Engineering a nanobody against a Psychromonas protein-disulfide isomerase

The target was a protein-disulfide isomerase from the bacterium Psychromonas, or possibly one domain of it. The site combined helical surface with neighbouring strands and loops.

Target sequence: MSSELYFIYDSHCPWSYAATPLVVALTEAFPEMELHAWHCANYDGGNSVGFNTIKAVERESDVTFSQEYVRFADSPKNSIISANLLTWVATKQSDKFLPVLEALQHEHFVNGNSLGKKIDFNELAEDLKLSIPNKVFKEELSKDAMFVQSEISDLQAFMGTAAFPALLLVHNDNAVLLNHAQYIGAPESIVADVQKQLQD

Starting nanobody: QVQLQESGGGLVQPGGSLRLSCAASGTTISENVMGWYRQAPGKERELVASITGDGITLYAESVEGRFTISRDNVKNTLYLQMNSLKPEDTAMYYCRDNNRGSWGQGTQVTVSS

Predicted complex (target, then binder):
């Protein structure tokens, strides 16, 4: 019996930040479920998050935003290096993926680190004891991150939406698009509903 | 030019069943990702179910176990079998060719006692 969870996200996205606890809860409850976490690299320096989005996430979830982060909500965001890093970790050190994602989100949303340039990652790389290859720090998507974009595009065609974050549960060749929004206020509540899906 | 024509909607009591059809022309549905979507008054249009060219299916969480998407490649027709219908399933239902971005005009489903 096989099950897989697909998570389309961006580490600079506040809604993806609010959805990450759902992924943590599911992987802890179902350790044999294979996680496919695909960074969609939505922020390339040309777009921002905005204060209204941050307010909505605060109302609907338990995640924390610092004033250091909120002050720059309208500033353009760049997640290219984070996409390269998280793709590399998912491929080469998969057991560290969720801790690294959570650390990046904490640095960005709580410590106010932009994570847009190579220098922004120096302290984090040391703290996580990561030997990050230089290809991650280029200002363009790595080959692996580009391949992930093509996989995301195929999955988005299947789902009929480019909206993210997205949680897709695949079990015994049945795919269910989970309504993550109903769980972000109480992330552990997703476990009981997914348990029922896995029993079929 | 792609044309999608939905039919089979209507008024049904809770717990009832309906089968929606979408007749397609100008496209070969067996080669594309085809989907059913719905829009309730005052809400955004949402995915209900989709099917890939090789027959892999996806369902929204709210309909999984109750609805079944299928197609007849000879008739070039997409289907949605809807069982155990609930009042919250009340919506306009649309057929879509996801590869071409084409929509049908919709068929109304109303679940009311």
């Amino acid at each position: 019996m096989s099950s897989e969870l697909y998570f389309i996200y961006d580490s600079h996205c506040p809604w993806s930040y609010a959805a990450t606890p759902l992924v943590v809860a599911l992987t802890e409850a179902f350790p044999e479920m294979e996680l496919h976490a695909w960074h969609c690299a939505n922020y390339d320096g040309g777009n921002s998050v905005g204060f209204n989005t941050i307010k909505a996430v605060e109302r609907e979830s338990d995640v924390t935003f610092s004033q250091e982060y909120v002050r720059f909500a309208d500033s353009p965001k760049n997640s290219i290096i984070s996409a390269n890093l998280l793709t590399w970790v998912a491929t080469k050190q998969s057991d560290k993926f969720l801790p690294v994602l959570e650390a990046l989100q904490h640095e960005h949303f709580v410590n106010g680190n932009s994570l847009g340039k190579k220098i922004d990652f120096n302290e984090l790389a040391e703290d996580l004891k990561l030997s990050i290859p230089n290809k991650v720090f280029k200002e363009e998507l790595s080959k692996d991150a580009m391949f992930v974009q093509s996989e995301i595009s195929d999955l988005q065609a299947f789902m009929g939406t480019a909206a993210f974050p997205a949680l897709l549960l695949v079990h015994n060749d049945n795919a269910v698009l989970l309504n993550h929004a109903q769980y972000i206020g109480a992330p552990e509540s997703i476990v009981a509903d997914v348990q029922k899906q896995l029993q079929d | 030019q792609v044309q999608l024509q939905e039919s089979g909607g209507g008024l049904v009591q809770p717990g009832g069943s309906l089968r929606l059809s979408c007749a397609a022309s100008g496209t070969t549905i067996s080669e594309n990702v085809m989907g059913w979507y719905r829009q309730a008054p005052g809400k955004e249009r949402e995915l209900v179910a989709s099917i890939t060219g090789d027959g892999i299916t996806l369902y929204a969480e709210s309909v999984e176990g109750r609805f079944t998407i299928s197609r007849d490649n000879v008739k070039n027709t997409l289907y949605l079998q809807m069982n155990s219908l609930k009042p919250e399933d009340t919506a306009m239902y649309y057929c879509r060719d996801n590869n071409r971005g084409s929509w049908g005009q919709g068929t109304q489903v109303t679940v009311s006692s």

Residues are numbered sequentially along each chain, without an antibody numbering scheme. All structures and outcomes were computed, and none of these nanobodies was made or assayed.

In the starting model, nanobody L47, T52 and L58 lay against the target's helical pair F158 and M159, with L58 also reaching strand residues L168 and A175. Nanobody S50 and N98 hydrogen-bonded to the backbone of target F158 and A157, respectively, while Y59 and E61 made main-chain bonds to the target strand spanning A175 to L177. This nanobody was the initial working design.

1. V33L+Y59S was predicted to be strongly deleterious. In CDR1, L33 rested on target F158, which valine had only grazed. In CDR2, S59 kept the main-chain bonds to target A175 and L177. Nanobody N98 lost its bond to target A157, a possible cost that could not be assigned to either edit.

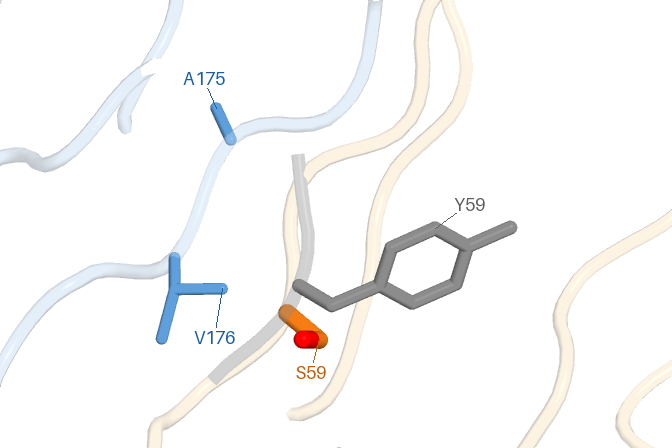
Y59S beside target A175 and V176, with the old side chain gray, the new one orange and target residues blue. In every panel, a dashed line is a polar contact in that particular model; a bond that most other predictions lack is treated as absent in the text.

2. S50R+L58I underperformed badly in silico. Both CDR2 positions had engaged target F158, S50 through a hydrogen bond and L58 through packing, and the variant could not be placed reliably. Arginine may have been too long for the serine's space, although the pair did not isolate that effect.

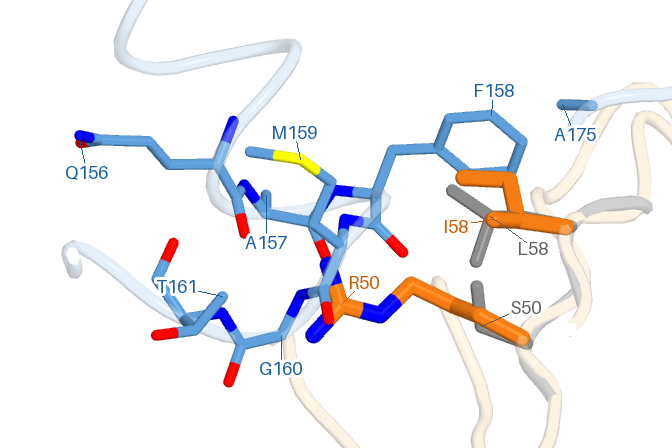
S50R+L58I laid onto the earlier pose, near target A157, F158, M159 and A175.

3. With I56F+L58W, the modelled interface deteriorated sharply. I56 had only brushed target F158, whereas L58 had fitted between the target's helix and strands. No dependable pose emerged, perhaps because the added aromatic bulk crowded that junction.

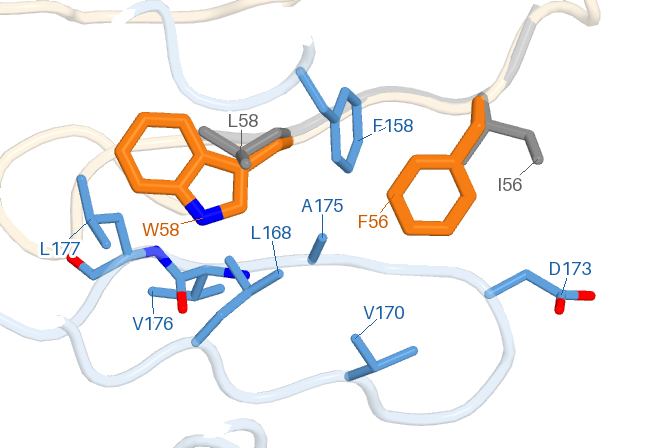
I56F+L58W laid onto the earlier pose, near target F158, L168, V170 and A175.

4. S50F+T57V was expected to be a much weaker binder. The edits removed two hydroxyls: that of S50, bonded to the backbone of target F158, and that of T57, which had little contact with the target. Losing the serine bond was a plausible cause, but there was no trustworthy pose to inspect.

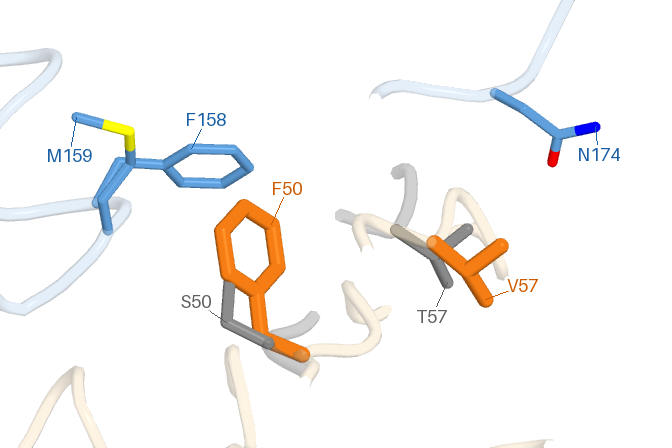
S50F+T57V with target F158, M159 and N174.

5. I56P underperformed in silico. Like isoleucine, proline only skimmed target F158, so the contacts did not explain the decline.

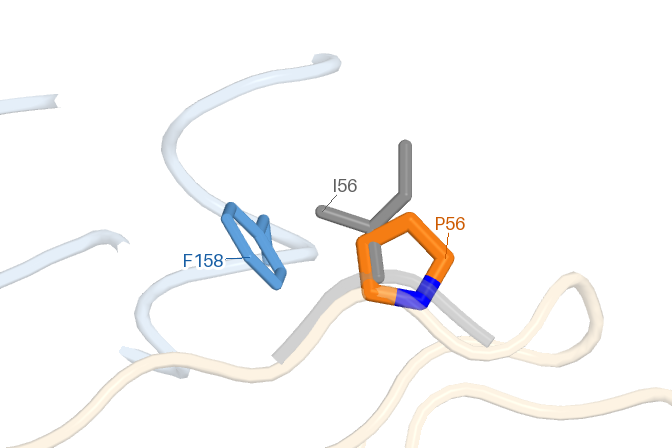
I56P beside target F158.

6. L58G+R96Y was predicted to be highly deleterious. Glycine removed the side chain that had bridged target F158, M159, L168 and A175, while tyrosine replaced a CDR3 arginine at the fringe of target G160. The binding mode became uncertain, and either edit could have been responsible.

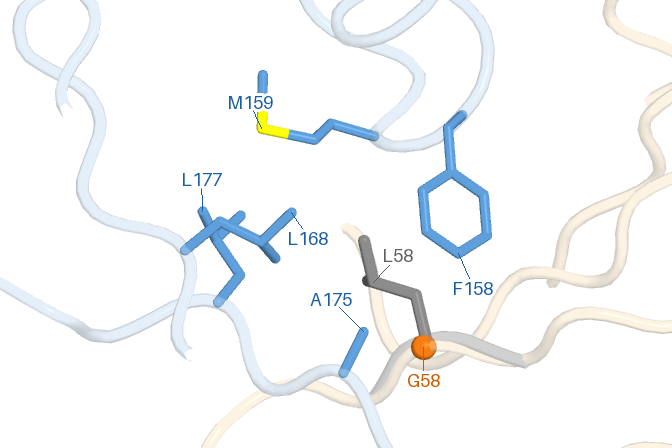
L58G laid onto the earlier pose, among target F158, M159, L168, A175 and L177.

7. T52A+L58I outperformed the starting nanobody in silico and became the working design. A52 still lay against target F158, and I58 retained target F158, L168 and A175 while giving up M159. Nanobody I56 now pressed on F158, and framework Y37 gained a hydrogen bond to the backbone of M159. A smaller residue and a differently branched one may together have let CDR2 settle around the aromatic ring. The tolerance of I58 here also cast suspicion on S50R in variant 2.

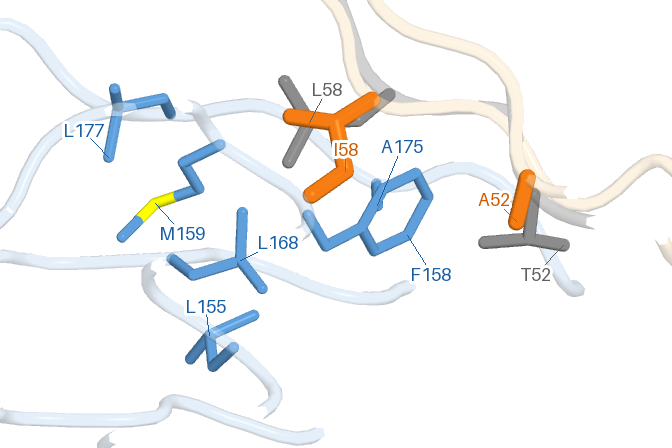
T52A+L58I with target F158, M159, L168 and A175.

8. The modelled interface deteriorated with I51F+Y59F. Position 51 lost its marginal contact with target F158, while F59 preserved the main-chain bonds to target A175 and L177. Nanobody I58 regained target M159, but S50 no longer packed against F158, suggesting a disturbed fit around that ring.

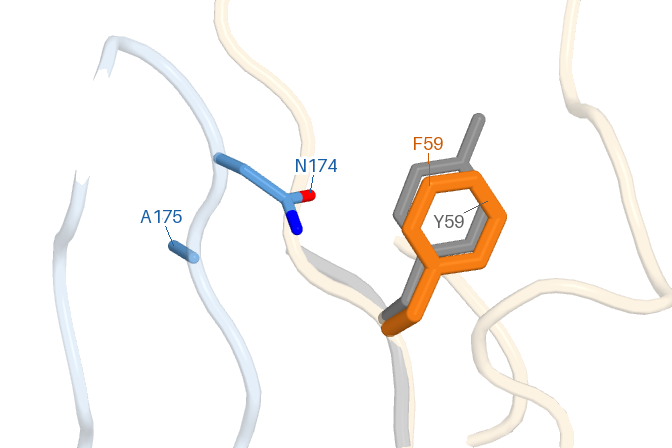
Y59F beside target N174 and A175.

9. R96Q alone was expected to give a far weaker binder. Arginine had scarcely reached target G160, yet the shorter, neutral glutamine left no reliable pose. Direct contacts did not account for this, and an indirect role in shaping CDR3 was only a possibility.

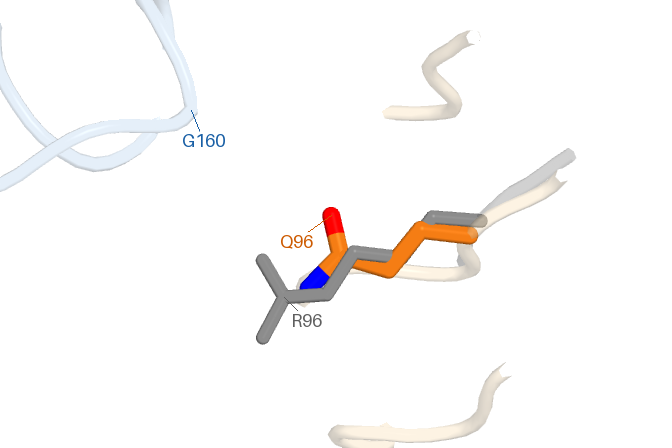
R96Q near target G160.

10. S50F by itself underperformed severely in silico. Serine had both nestled against target F158 and bonded to its backbone. Phenylalanine cannot form that side-chain bond and needs much more room, and the complex could not be modelled with confidence. Together with variants 2 and 4, this suggested that position 50 needed a small polar residue.

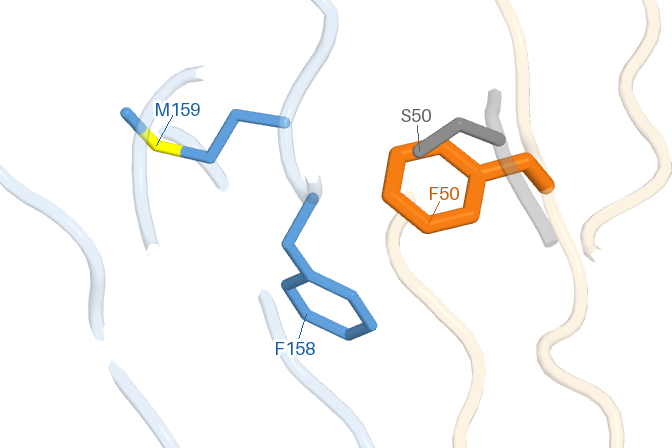
S50F beside target F158 and M159.

11. A strongly deleterious effect was predicted for T57V+I58W. I58 had contacted target F158, L168 and A175, T57 had been peripheral, and replacing them left the placement unresolved. Tryptophan at 58 had now appeared in two poor variants, consistent with crowding, but so had valine at 57, and neither was examined alone.

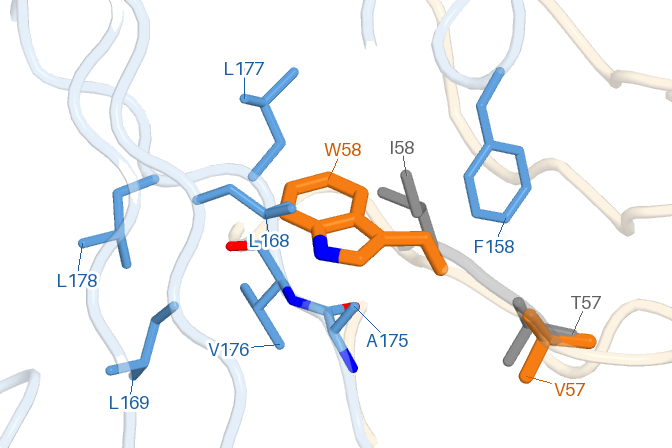
T57V+I58W laid onto the earlier pose, near target F158, L168, A175 and L177.

12. V33I+I56P was expected to be a stronger binder, and both edits entered the working design. Isoleucine, one carbon larger than valine, kept target F158 and also reached A157. P56 lay against F158 as I56 had. Because I56P alone had underperformed, the added nonpolar contact at 33 was an attractive explanation, although proline might have behaved differently alongside A52 and I58.

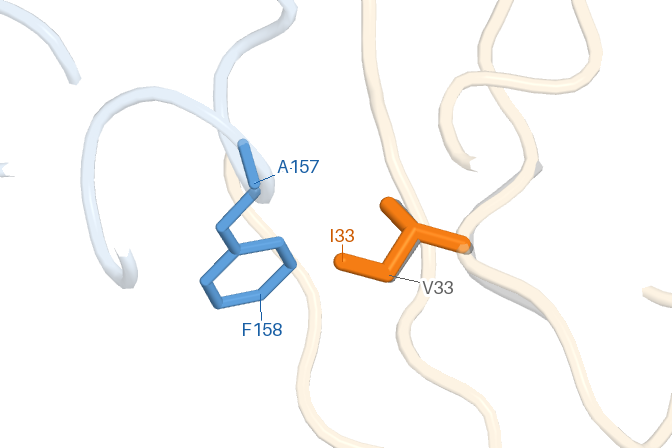
V33I beside target A157 and F158.

13. I58T+R96S caused the modelled interface to deteriorate greatly. The nanobody adopted a different pose in which neither new residue held a steady contact. Threonine brought a hydroxyl to a position that had faced nonpolar target F158, L168 and A175, probably a poor match. Variant 9 suggested, however, that losing R96 could have been enough.

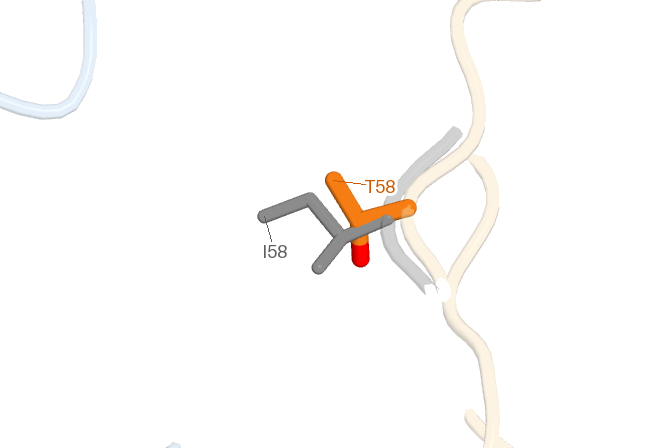
I58T, with the earlier nanobody laid onto the variant's pose.

14. G55R was predicted to be beneficial and joined the working design. Glycine had made no lasting contact, whereas arginine formed a salt bridge with target D154 and lay against F158. Its long chain and charged tip appeared well suited to an aromatic ring and an acid one helical turn apart. Neighbouring P56 moved from target F158 to V170, D173 and N174. These gains seemed to outweigh the loss of the Y37 bond to target M159 and the I58 contact with target A175.

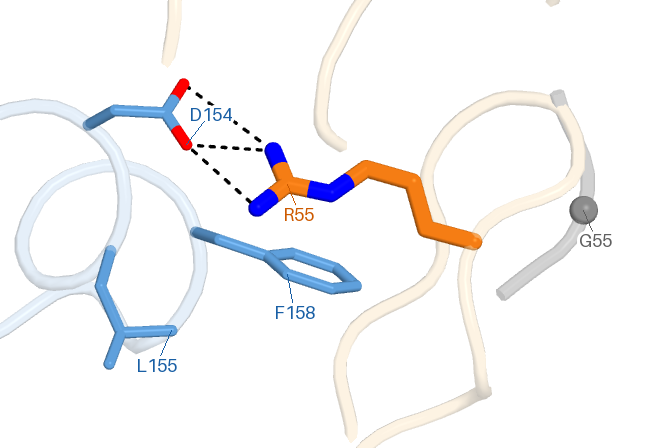
G55R near target D154, L155 and F158, with the earlier nanobody laid onto the variant's pose.

15. In silico, P56L+T57Q underperformed by a wide margin. Residue 56 left target V170, D173 and N174 and returned to F158. T57 had by now been making main-chain bonds to target D173 and A175, of which Q57 kept only the latter. Although I58 recovered target A175, R55 lost both its salt bridge and its contact with F158. Leucine may have displaced arginine from the ring, or the two edits may have reshaped the loop.

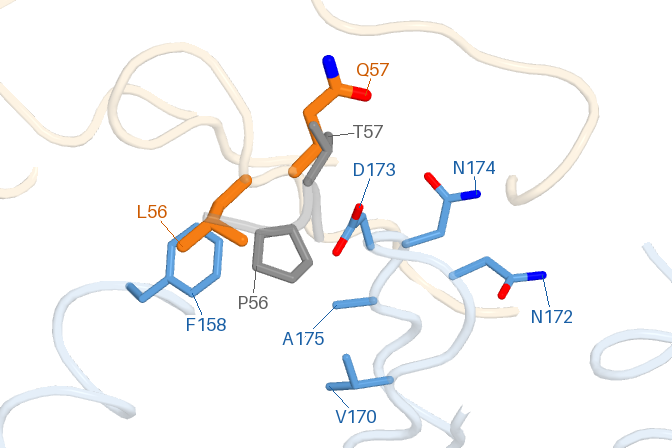
P56L+T57Q with target F158, V170, D173, N174 and A175.

16. I33L was expected to make a much weaker binder. Leucine touched the same target residues, A157 and F158, while nanobody P56 lost target D173. So modest a change hardly explained the size of the effect. Taken with variants 1 and 12, it suggested a preference for β-branched side chains at position 33.

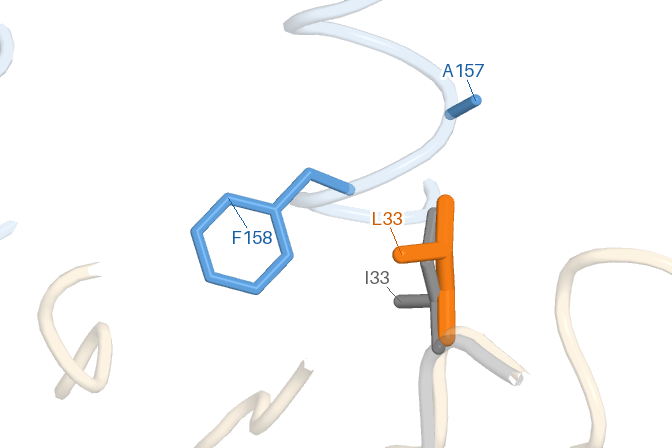
I33L beside target A157 and F158.

The best design was variant 14, which carried V33I+T52A+G55R+I56P+L58I. It far outperformed the starting nanobody in silico, and its interface was predicted with confidence.

Final sequence: QVQLQESGGGLVQPGGSLRLSCAASGTTISENIMGWYRQAPGKERELVASIAGDRPTIYAESVEGRFTISRDNVKNTLYLQMNSLKPEDTAMYYCRDNNRGSWGQGTQVTVSS

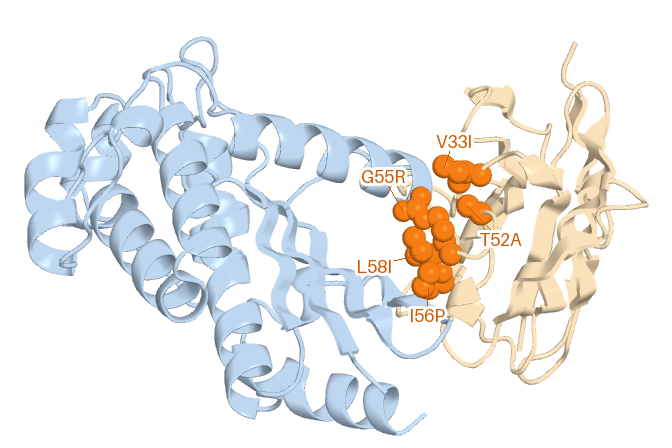
The final complex, with the target pale blue, the nanobody pale orange and side chains that differ from the start as orange spheres.

Against this target, the predictions favored a binder that surrounded target F158 with closely fitting side chains: β-branched isoleucine at 33, a small hydrogen-bonding serine at 50, a compact alanine at 52 and a medium-sized aliphatic residue at 58. They also favored arginine at 55 to pair with target D154 and, in that setting, proline at 56 against target V170, D173 and N174.

Binder T57, Y59 and E61 supplied main-chain bonds along target D173 to L177. E61 also bonded to target N179 and Y183, L47 covered target M159, and N98 bonded to target A157, though these three binder residues were never varied. The predictions argued against leucine at 33, bulk at 50 and replacing R96, despite its scant contact. Less firmly, because the edits came in pairs, they disfavored very large, very small or polar residues at 58 and the substitutions tried at 51, 57 and 59.